Designing a nanobody against FAM136A

A glycine set within a helix is the most distinctive residue of this site on Protein FAM136A from Onchocercidae. Having no side chain, it leaves a gap among bulkier neighbours. The structures and binding effects described here all come from computation, and none has been measured.

The target sequence is: MNLPEKRMKEAVDALIDDIDQSYLRGIHKKMFVCSSNCYDRSMNRDIVETCVEDCNKSVKSATGILQKELDNLQAQLNRCGMTCFDKATQKFGPDPAKYTEIQIKEFDEQLLNCACSCVDDHIRLLPNIRKRLIDSYQRFLK

The starting nanobody (VHH) is: QVQLVESGGGLVQPGRSLRLSCAASGYAGFIFKAAWYRQAPGKQRELVASIDVRGGTRYADSVKGRFTISRDNGKNTVYLQMNSLKPEDTAVYYCNVNGSDYWGQGTQVTVSS

Backbone model:
């Protein structure tokens, strides 16, 4: 009912929206202006293509840094969830297929509570992630 | 919002196969367990198959040996491979994750001559 995944997604989406509005749109705008200046009809096609590719480097780097932070966060969350499952199977037994109806209910409740704790812990990391992203992006603008 | 989208249903002849997919749209969460349920007209929704985060599976007796549930490592996508389909498999199939009360529109599977 209360899906901790929804809370996590909403928090991450808010981070992405903030970074997009504050930094990525500006970096994209500069890339498009840079690329448009590459298209001089008197230039060799290979030179135009290289020019455009060079213009794209900052956007590729900026989006790559964001994606790496998100991938790392997802991996940390997955390990936390796996630990939740392992702790529950230590308590109730190693084969959930053999659980009684009462055990299934208690097992699922323990997993939900643990998942909420995982989400809360990882939401607390978002300000640190934001700070790292901003520090990286400011180097691109200076 | 996280939304679960079921796909892959259709009209098929008995003995044929279908593969259903259930994917989360947007940023993926963590799935401790996922399940496929089905509901035929006038009947209660029933569990077809489930899979937990460590790969443990459970199947309804009526589909055991014919259906295989799986999940994509590193992605929040769950599959149901349905082989040797029978007319009694006709139903709307629903994906469910983590035992939530949320149910999408499902995907229709019709097995008919």
């Amino acid at each position: 009912m209360n899906l901790p995944e929804k809370r996590m997604k909403e928090a991450v989406d808010a981070l992405i929206d903030d970074i997009d509005q504050s930094y990525l749109r500006g970096i994209h705008k500069k890339m498009f202006v840079c690329s448009s200046n590459c298209y001089d009809r008197s230039m060799n096609r290979d030179i135009v293509e290289t020019c455009v590719e060079d213009c794209n480097k900052s956007v590729k780097s900026a989006t790559g840094i964001l994606q790496k932070e998100l991938d790392n966060l997802q991996a940390q969350l997955n390990r936390c969830g796996m630990t939740c499952f392992d702790k529950a199977t230590q308590k109730f037994g190693p084969d959930p297929a053999k659980y009684t109806e009462i055990q299934i209910k208690e097992f699922d409740e323990q997993l939900l509570n643990c998942a909420c704790s995982c989400v809360d812990d990882h939401i607390r990391l978002l300000p640190n992630i934001r700070k790292r992203l901003i520090d990286s992006y400011q180097r691109f603008l200076k | 919002q996280v939304q679960l989208v079921e796909s892959g249903g259709g009209l098929v002849q008995p003995g044929r196969s279908l593969r259903l997919s259930c994917a989360a749209s947007g940023y993926a969460g963590f799935i401790f367990k996922a399940a496929w349920y089905r509901q035929a007209p006038g009947k209660q929704r029933e569990l077809v198959a489930s899979i937990d985060v460590r790969g443990g599976t459970r199947y309804a007796d009526s589909v055991k040996g014919r259906f295989t549930i799986s999940r994509d490592n590193g992605k929040n996508t769950v599959y149901l491979q349905m082989n040797s389909l029978k007319p009694e498999d006709t139903a709307v199939y629903y994906c469910n994750v983590n035992g939530s009360d949320y149910w999408g529109q499902g995907t229709q599977v019709t097995v008919s001559s």

Numbering is sequential along each chain, with no antibody scheme. Every mutation is in the binder, and each mutant is compared with the parent sequence, the best design up to that point. The starting design has no reliably predicted position on the target.

What does K33->I in CDR1 do? It is predicted to impair binding. A flexible, positive side chain becomes a branched hydrophobic one, but neither version docks convincingly, so no contacts can explain the result. K33 stays.

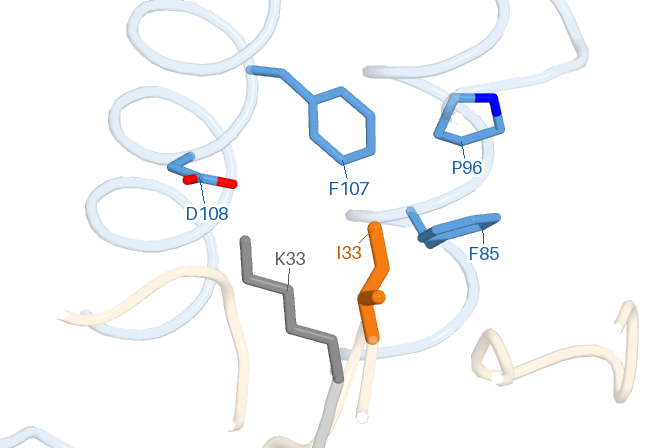
K33->I near target F85, P96, F107 and D108, with the old side chain gray, the new one orange and target residues blue. These views use one predicted model apiece and draw its polar contacts as dashes; a bond that most other predictions lack is treated as absent in the text.

How does the neighbouring F32->K fare? This mutant scores below the parent sequence. Trading an aromatic ring for a charge leaves the binding mode just as uncertain, and the mutation is dropped.

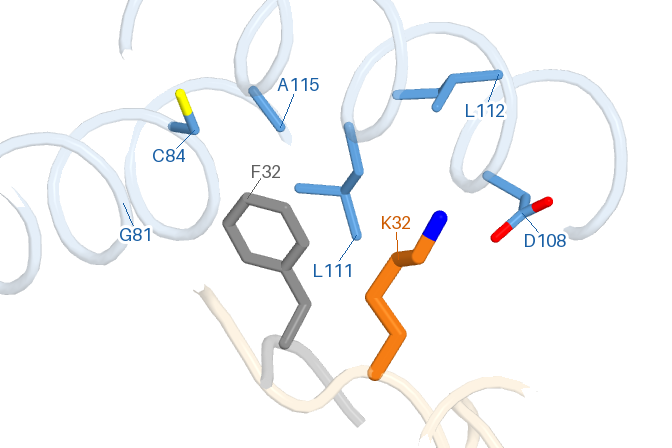
F32->K with target G81, C84, D108, L111, L112 and A115.

What happens when Y27->M and F32->N are made together? The modelled interaction gets weaker. CDR1 gives up both aromatic rings and still has no dependable placement. Neither mutation can be blamed individually, and neither is kept.

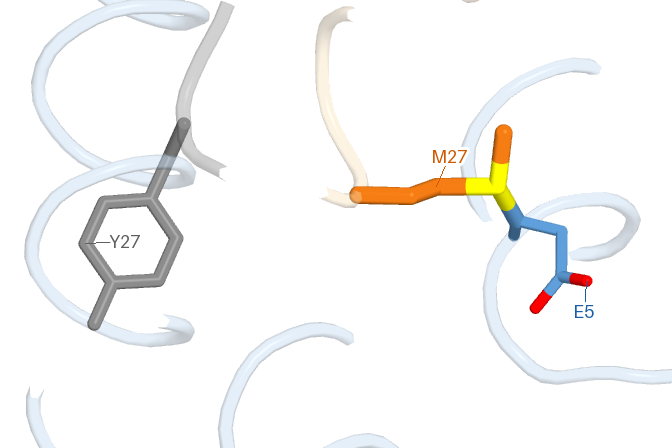
Y27->M and target E5, with the old binder laid onto the new pose.

What is the effect of N98->Y in CDR3? The mutant is a poorer predicted binder. Tyrosine offers more surface than asparagine, but no clear interface forms, so the cause is unknown and N98 remains.

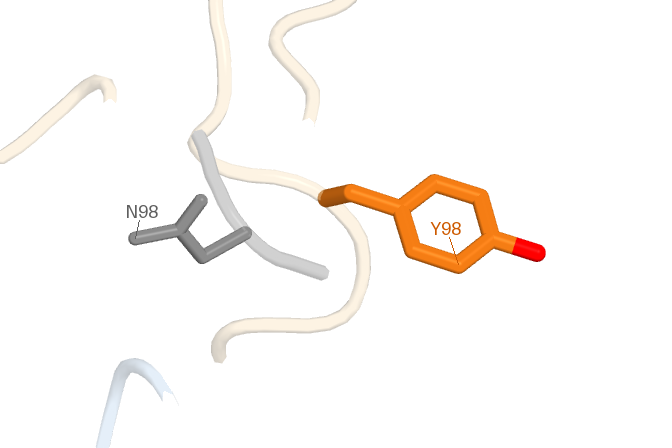
N98->Y, with the old binder laid onto the new pose and no target residue close enough to draw.

How does R54->S in CDR2 compare? It scores below the parent sequence and is set aside. A long, positive side chain becomes a small polar one, again without a trustworthy complex to interpret.

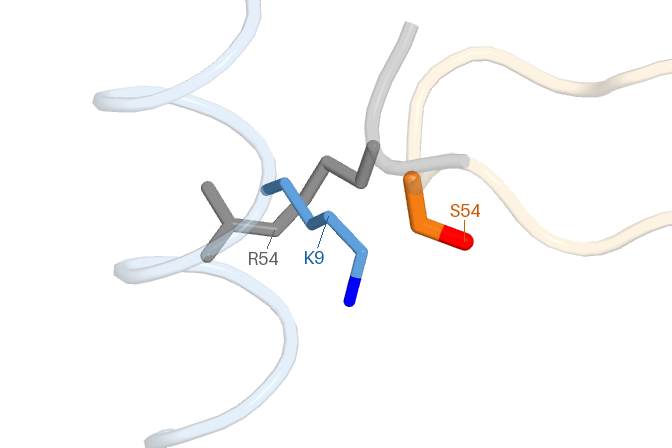
R54->S and target K9, with the old binder laid onto the new pose.

What does F30->I in CDR1 do? It is predicted to improve binding greatly, and the mutant becomes the parent sequence. The nanobody now takes a defined position, with I30 against target L77, G81, A115 and C118. Nearby, binder F32 lies against target G81, C84, L111 and A115. A compact, branched side chain plausibly fits this hydrophobic patch around the glycine better than a broad ring, although F30 has no reliable pose for comparison.

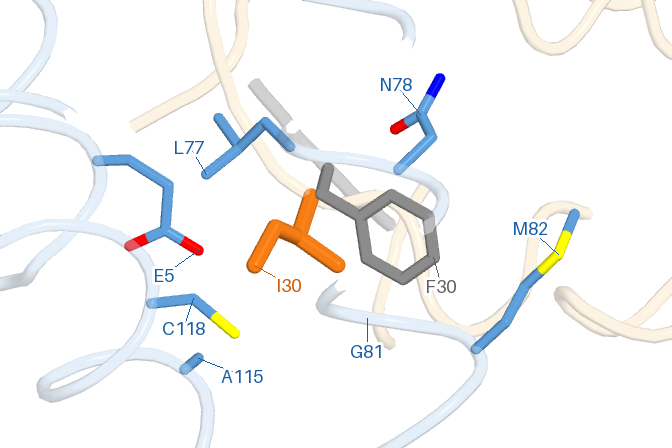
F30->I with target E5, L77, N78, G81, M82, A115 and C118.

What follows from combining Y27->F with F32->M? The modelled interaction gets weaker, so both are discarded. Binder residue 27 moves from target E5 to the largely hydrophobic surface of M8, V12, L73, Q74 and L77. M32 keeps target G81 and L111 and adds F85, but loses C84 and A115, while binder I30 leaves G81. Binder A28 and N98 gain hydrogen bonds to target Q74 and E5, respectively, and binder V53 reaches G81. The losses may outweigh these gains, but the pair does not separate the mutations' effects.

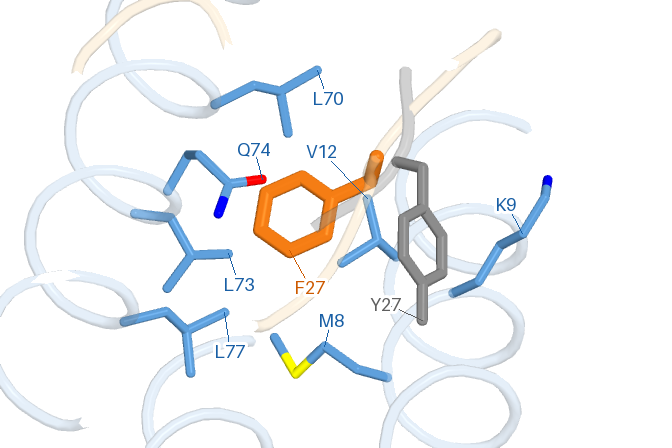
Y27->F with target M8, K9, V12, L70, L73, Q74 and L77.

What about Y27->V alone? Predicted binding is essentially unchanged, and Y27 stays. Valine exchanges the contact with target E5 for V12 and L70, and the backbone of binder A28 gains a hydrogen bond to target Q74. This looks like an even trade, suggesting that position 27 does not need a ring.

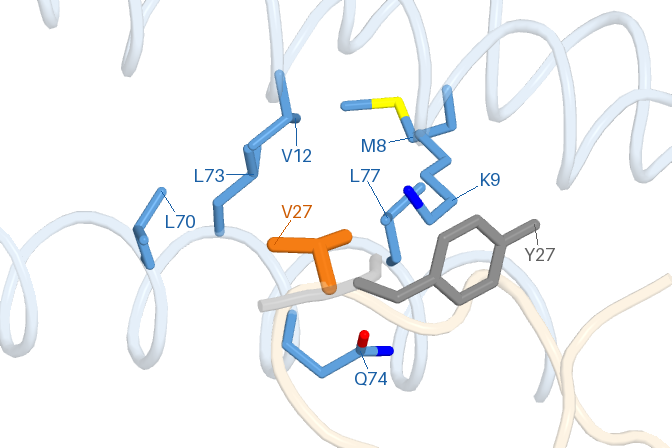
Y27->V with target M8, K9, V12, L70, L73, Q74 and L77.

How does F32->L perform? It is predicted to impair binding and is not adopted. Leucine still meets target G81 and L111 but no longer reaches C84 or A115, while binder V2 picks up target K9. The flat ring may cover this patch more fully, an advantage that other changes could offset.

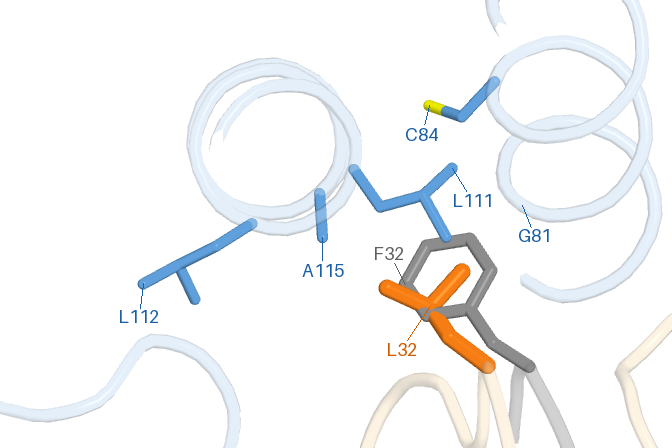
F32->L with target G81, C84, L111, L112 and A115.

What does G29->R in CDR1 change? The mutant scores level with the parent sequence, which is retained. Either residue hydrogen-bonds to target Q74 through its backbone, which may be why the side chain matters little. Binder Y27 gains target I16 and binder A28 bonds to Q74, while binder I30 and N76 lose their packing against target G81 and Q74, respectively.

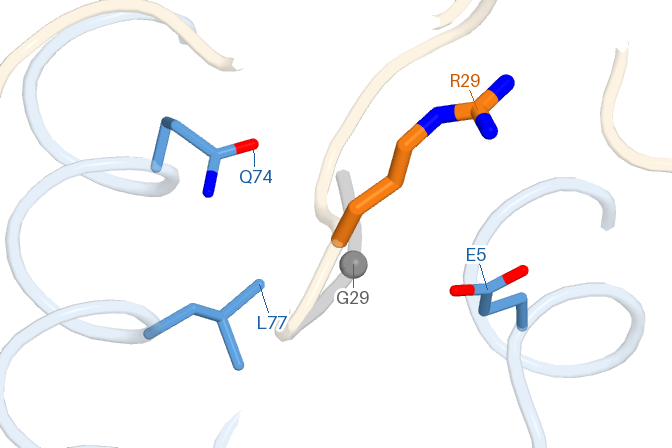
G29->R with target E5, Q74 and L77.

What is the result of D52->I in CDR2? The mutant is a far poorer predicted binder, so D52 stays. Both side chains rest against target F85, which might seem to suit isoleucine. However, binder framework residue N73 loses its backbone hydrogen bond to target N78. The small, polar aspartate may help shape CDR2 and its surroundings, though the contacts alone do not explain so large a drop.

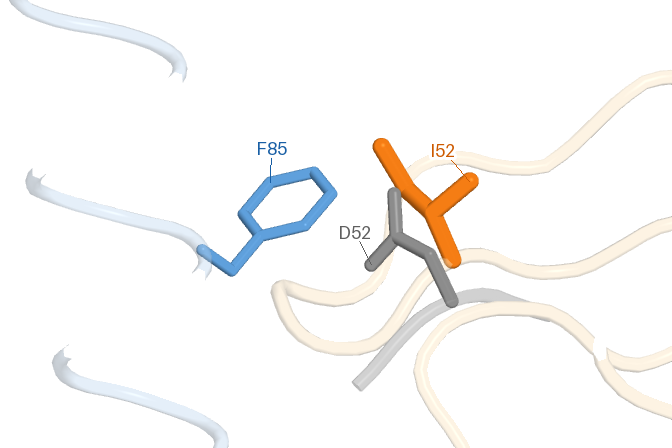
D52->I with target F85.

How does F32->M do by itself? It scores below the parent sequence and is dropped. Like leucine, methionine holds target G81 and L111, gives up C84 and A115, and comes with a contact between binder V2 and target K9. Binder I30 also slips off target G81, and binder N76 stops packing against target Q74. This mutation could therefore account for the decline seen when it was paired with Y27->F.

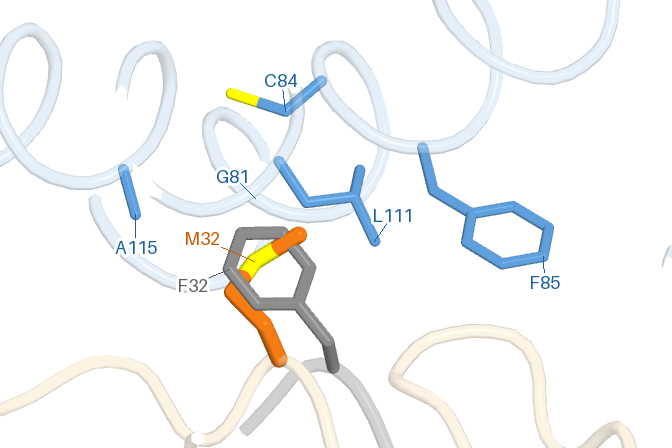
F32->M with target G81, C84, F85, L111 and A115.

What happens with A28->Y in CDR1 and G99->R in CDR3? Together they are predicted to improve binding, and both enter the parent sequence. A28 touches only target M8, whereas Y28 reaches V12 and L70. G99 has no lasting contact, but R99 lies along target I104 and forms a salt bridge with D108. Binder Y27 also gains a hydrogen bond to target E5, and binder V53 meets G81. More hydrophobic contact and a matched charge are both plausible benefits, but their shares cannot be separated.

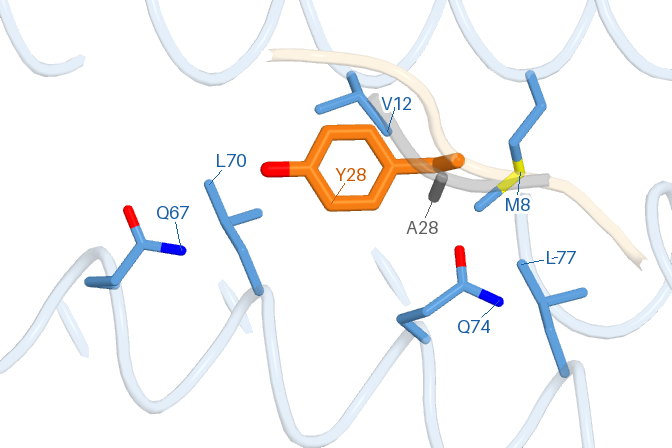
A28->Y with target M8, V12, Q67, L70, Q74 and L77.

What do F32->S and D52->E do together? The modelled interaction gets much weaker, and neither is carried forward. Small, polar S32 only grazes target L111, abandoning G81, C84 and A115. E52 keeps the negative charge and the contact with target F85, but is longer. Binder Y27 loses its hydrogen bond to target E5, and binder N73 and R99 stop packing against target N78 and I104, respectively. An uncovered hydrophobic patch, a disturbed CDR2 or both could be responsible.

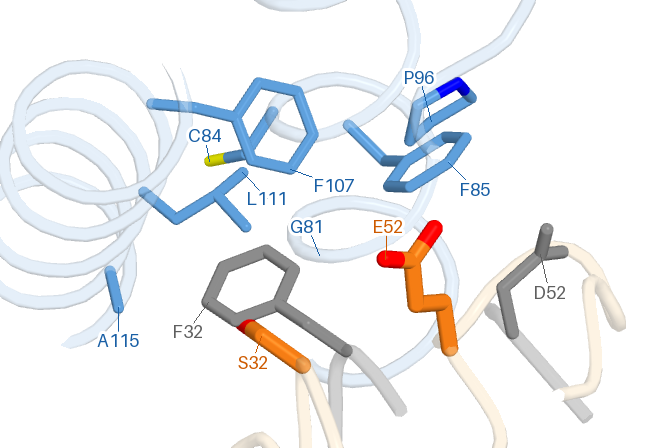
F32->S and D52->E with target G81, C84, F85, P96, F107, L111 and A115.

How does F32->V fare alongside R58->K in CDR2? Predicted binding holds about steady, and the parent sequence stands. V32 keeps only target L111, and K58 loses the contact that arginine makes with target A97. Binder N76 and R99 also stop packing against target Q74 and I104. In return, binder I30 reaches target V119, binder N98 meets target L112, and binder K33 forms a salt bridge with target D108. These gains may compensate, so the ring at position 32 appears replaceable in some settings.

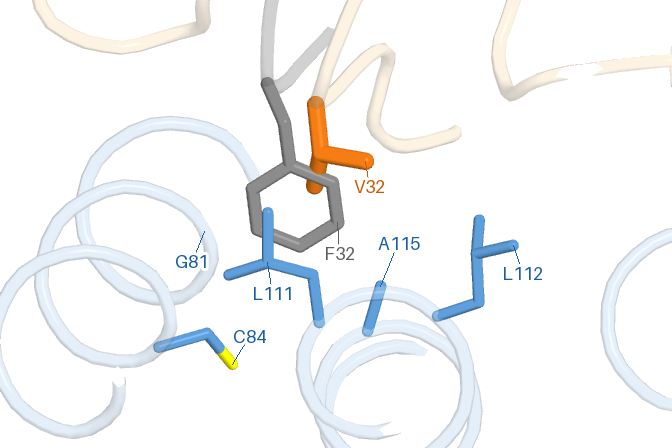
F32->V with target G81, C84, L111, L112 and A115.

What is the effect of K33->R? The mutant is a comparable predicted binder, and K33 is kept. The positive charge is preserved and neither side chain holds a persistent target contact here, which fits the neutral result. Binder Y27 loses its hydrogen bond to target E5 and binder N73 its packing against target N78, with no evident cost.

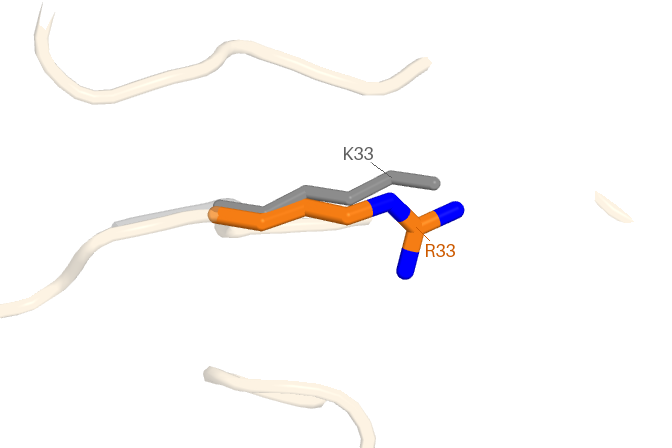
K33->R, with no target residue close enough to draw.

What does Y28->W do? It is predicted to improve binding, and the mutant becomes the parent sequence. Tryptophan keeps target V12 and L70 and extends over M8, K9, L73, Q74 and L77. Its larger ring system probably fills the hydrophobic surface between these helices more completely. The backbone of binder I31 and binder N76 both gain hydrogen bonds to target N78, and binder K75 forms a salt bridge with target D71. The hydrogen bond from binder Y27 to target E5 is lost, so it seems dispensable.

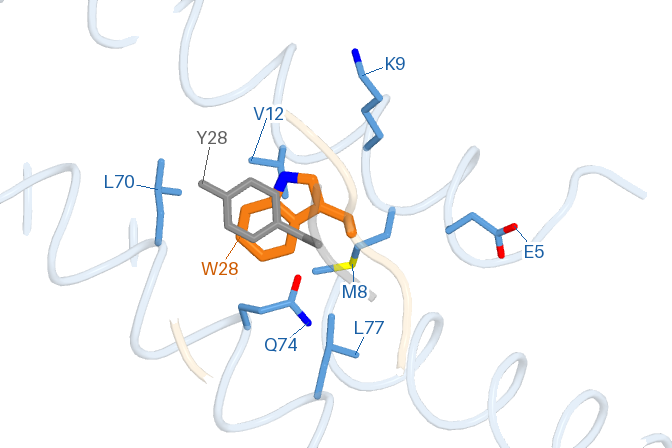
Y28->W with target E5, M8, K9, V12, L70, Q74 and L77.

This last mutant is the best design overall. It carries A28->W, F30->I and G99->R, has a confidently modelled interface, and is predicted to bind far better than the start.

Its sequence is: QVQLVESGGGLVQPGRSLRLSCAASGYWGIIFKAAWYRQAPGKQRELVASIDVRGGTRYADSVKGRFTISRDNGKNTVYLQMNSLKPEDTAVYYCNVNRSDYWGQGTQVTVSS

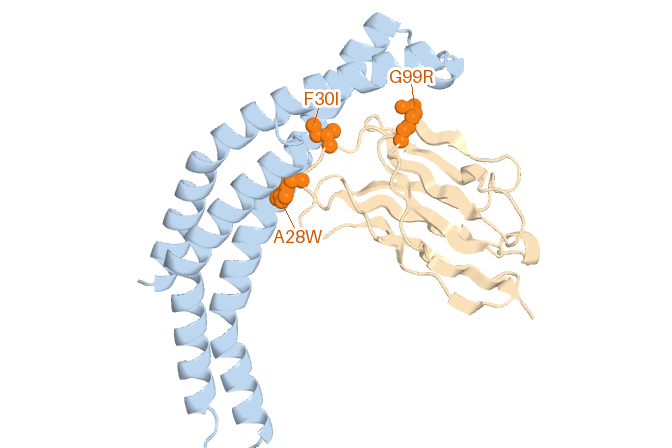
The whole final complex, with the target pale blue, the binder pale orange and the side chains that differ from the start as orange spheres.

For this target, the predictions favor a hydrophobic CDR1 with well-matched shapes. Binder position 30 does best with compact isoleucine against target L77, G81, A115 and C118. Position 28 favors a large aromatic, tryptophan, over the surface around target M8, V12, L70 and L73. Phenylalanine is the safest choice at position 32, covering target G81, C84, L111 and A115. Binder positions 27 and 29 are more tolerant.

Around this core, the favored design places binder D52, V53 and R54 against target F85. Binder R54, K75 and R99 supply positive charges for target D86, D71 and D108, respectively, although no mutant isolates the value of these salt bridges. The CDR1 backbone and binder framework residues N73 and N76 provide hydrogen bonds along target Q74 and N78.

The predictions argue against phenylalanine at binder position 30, isoleucine at 52, and leucine, methionine or polar replacements at 32. They also caution against judging a mutation by its added contacts alone, since gains at one position often come with losses at another.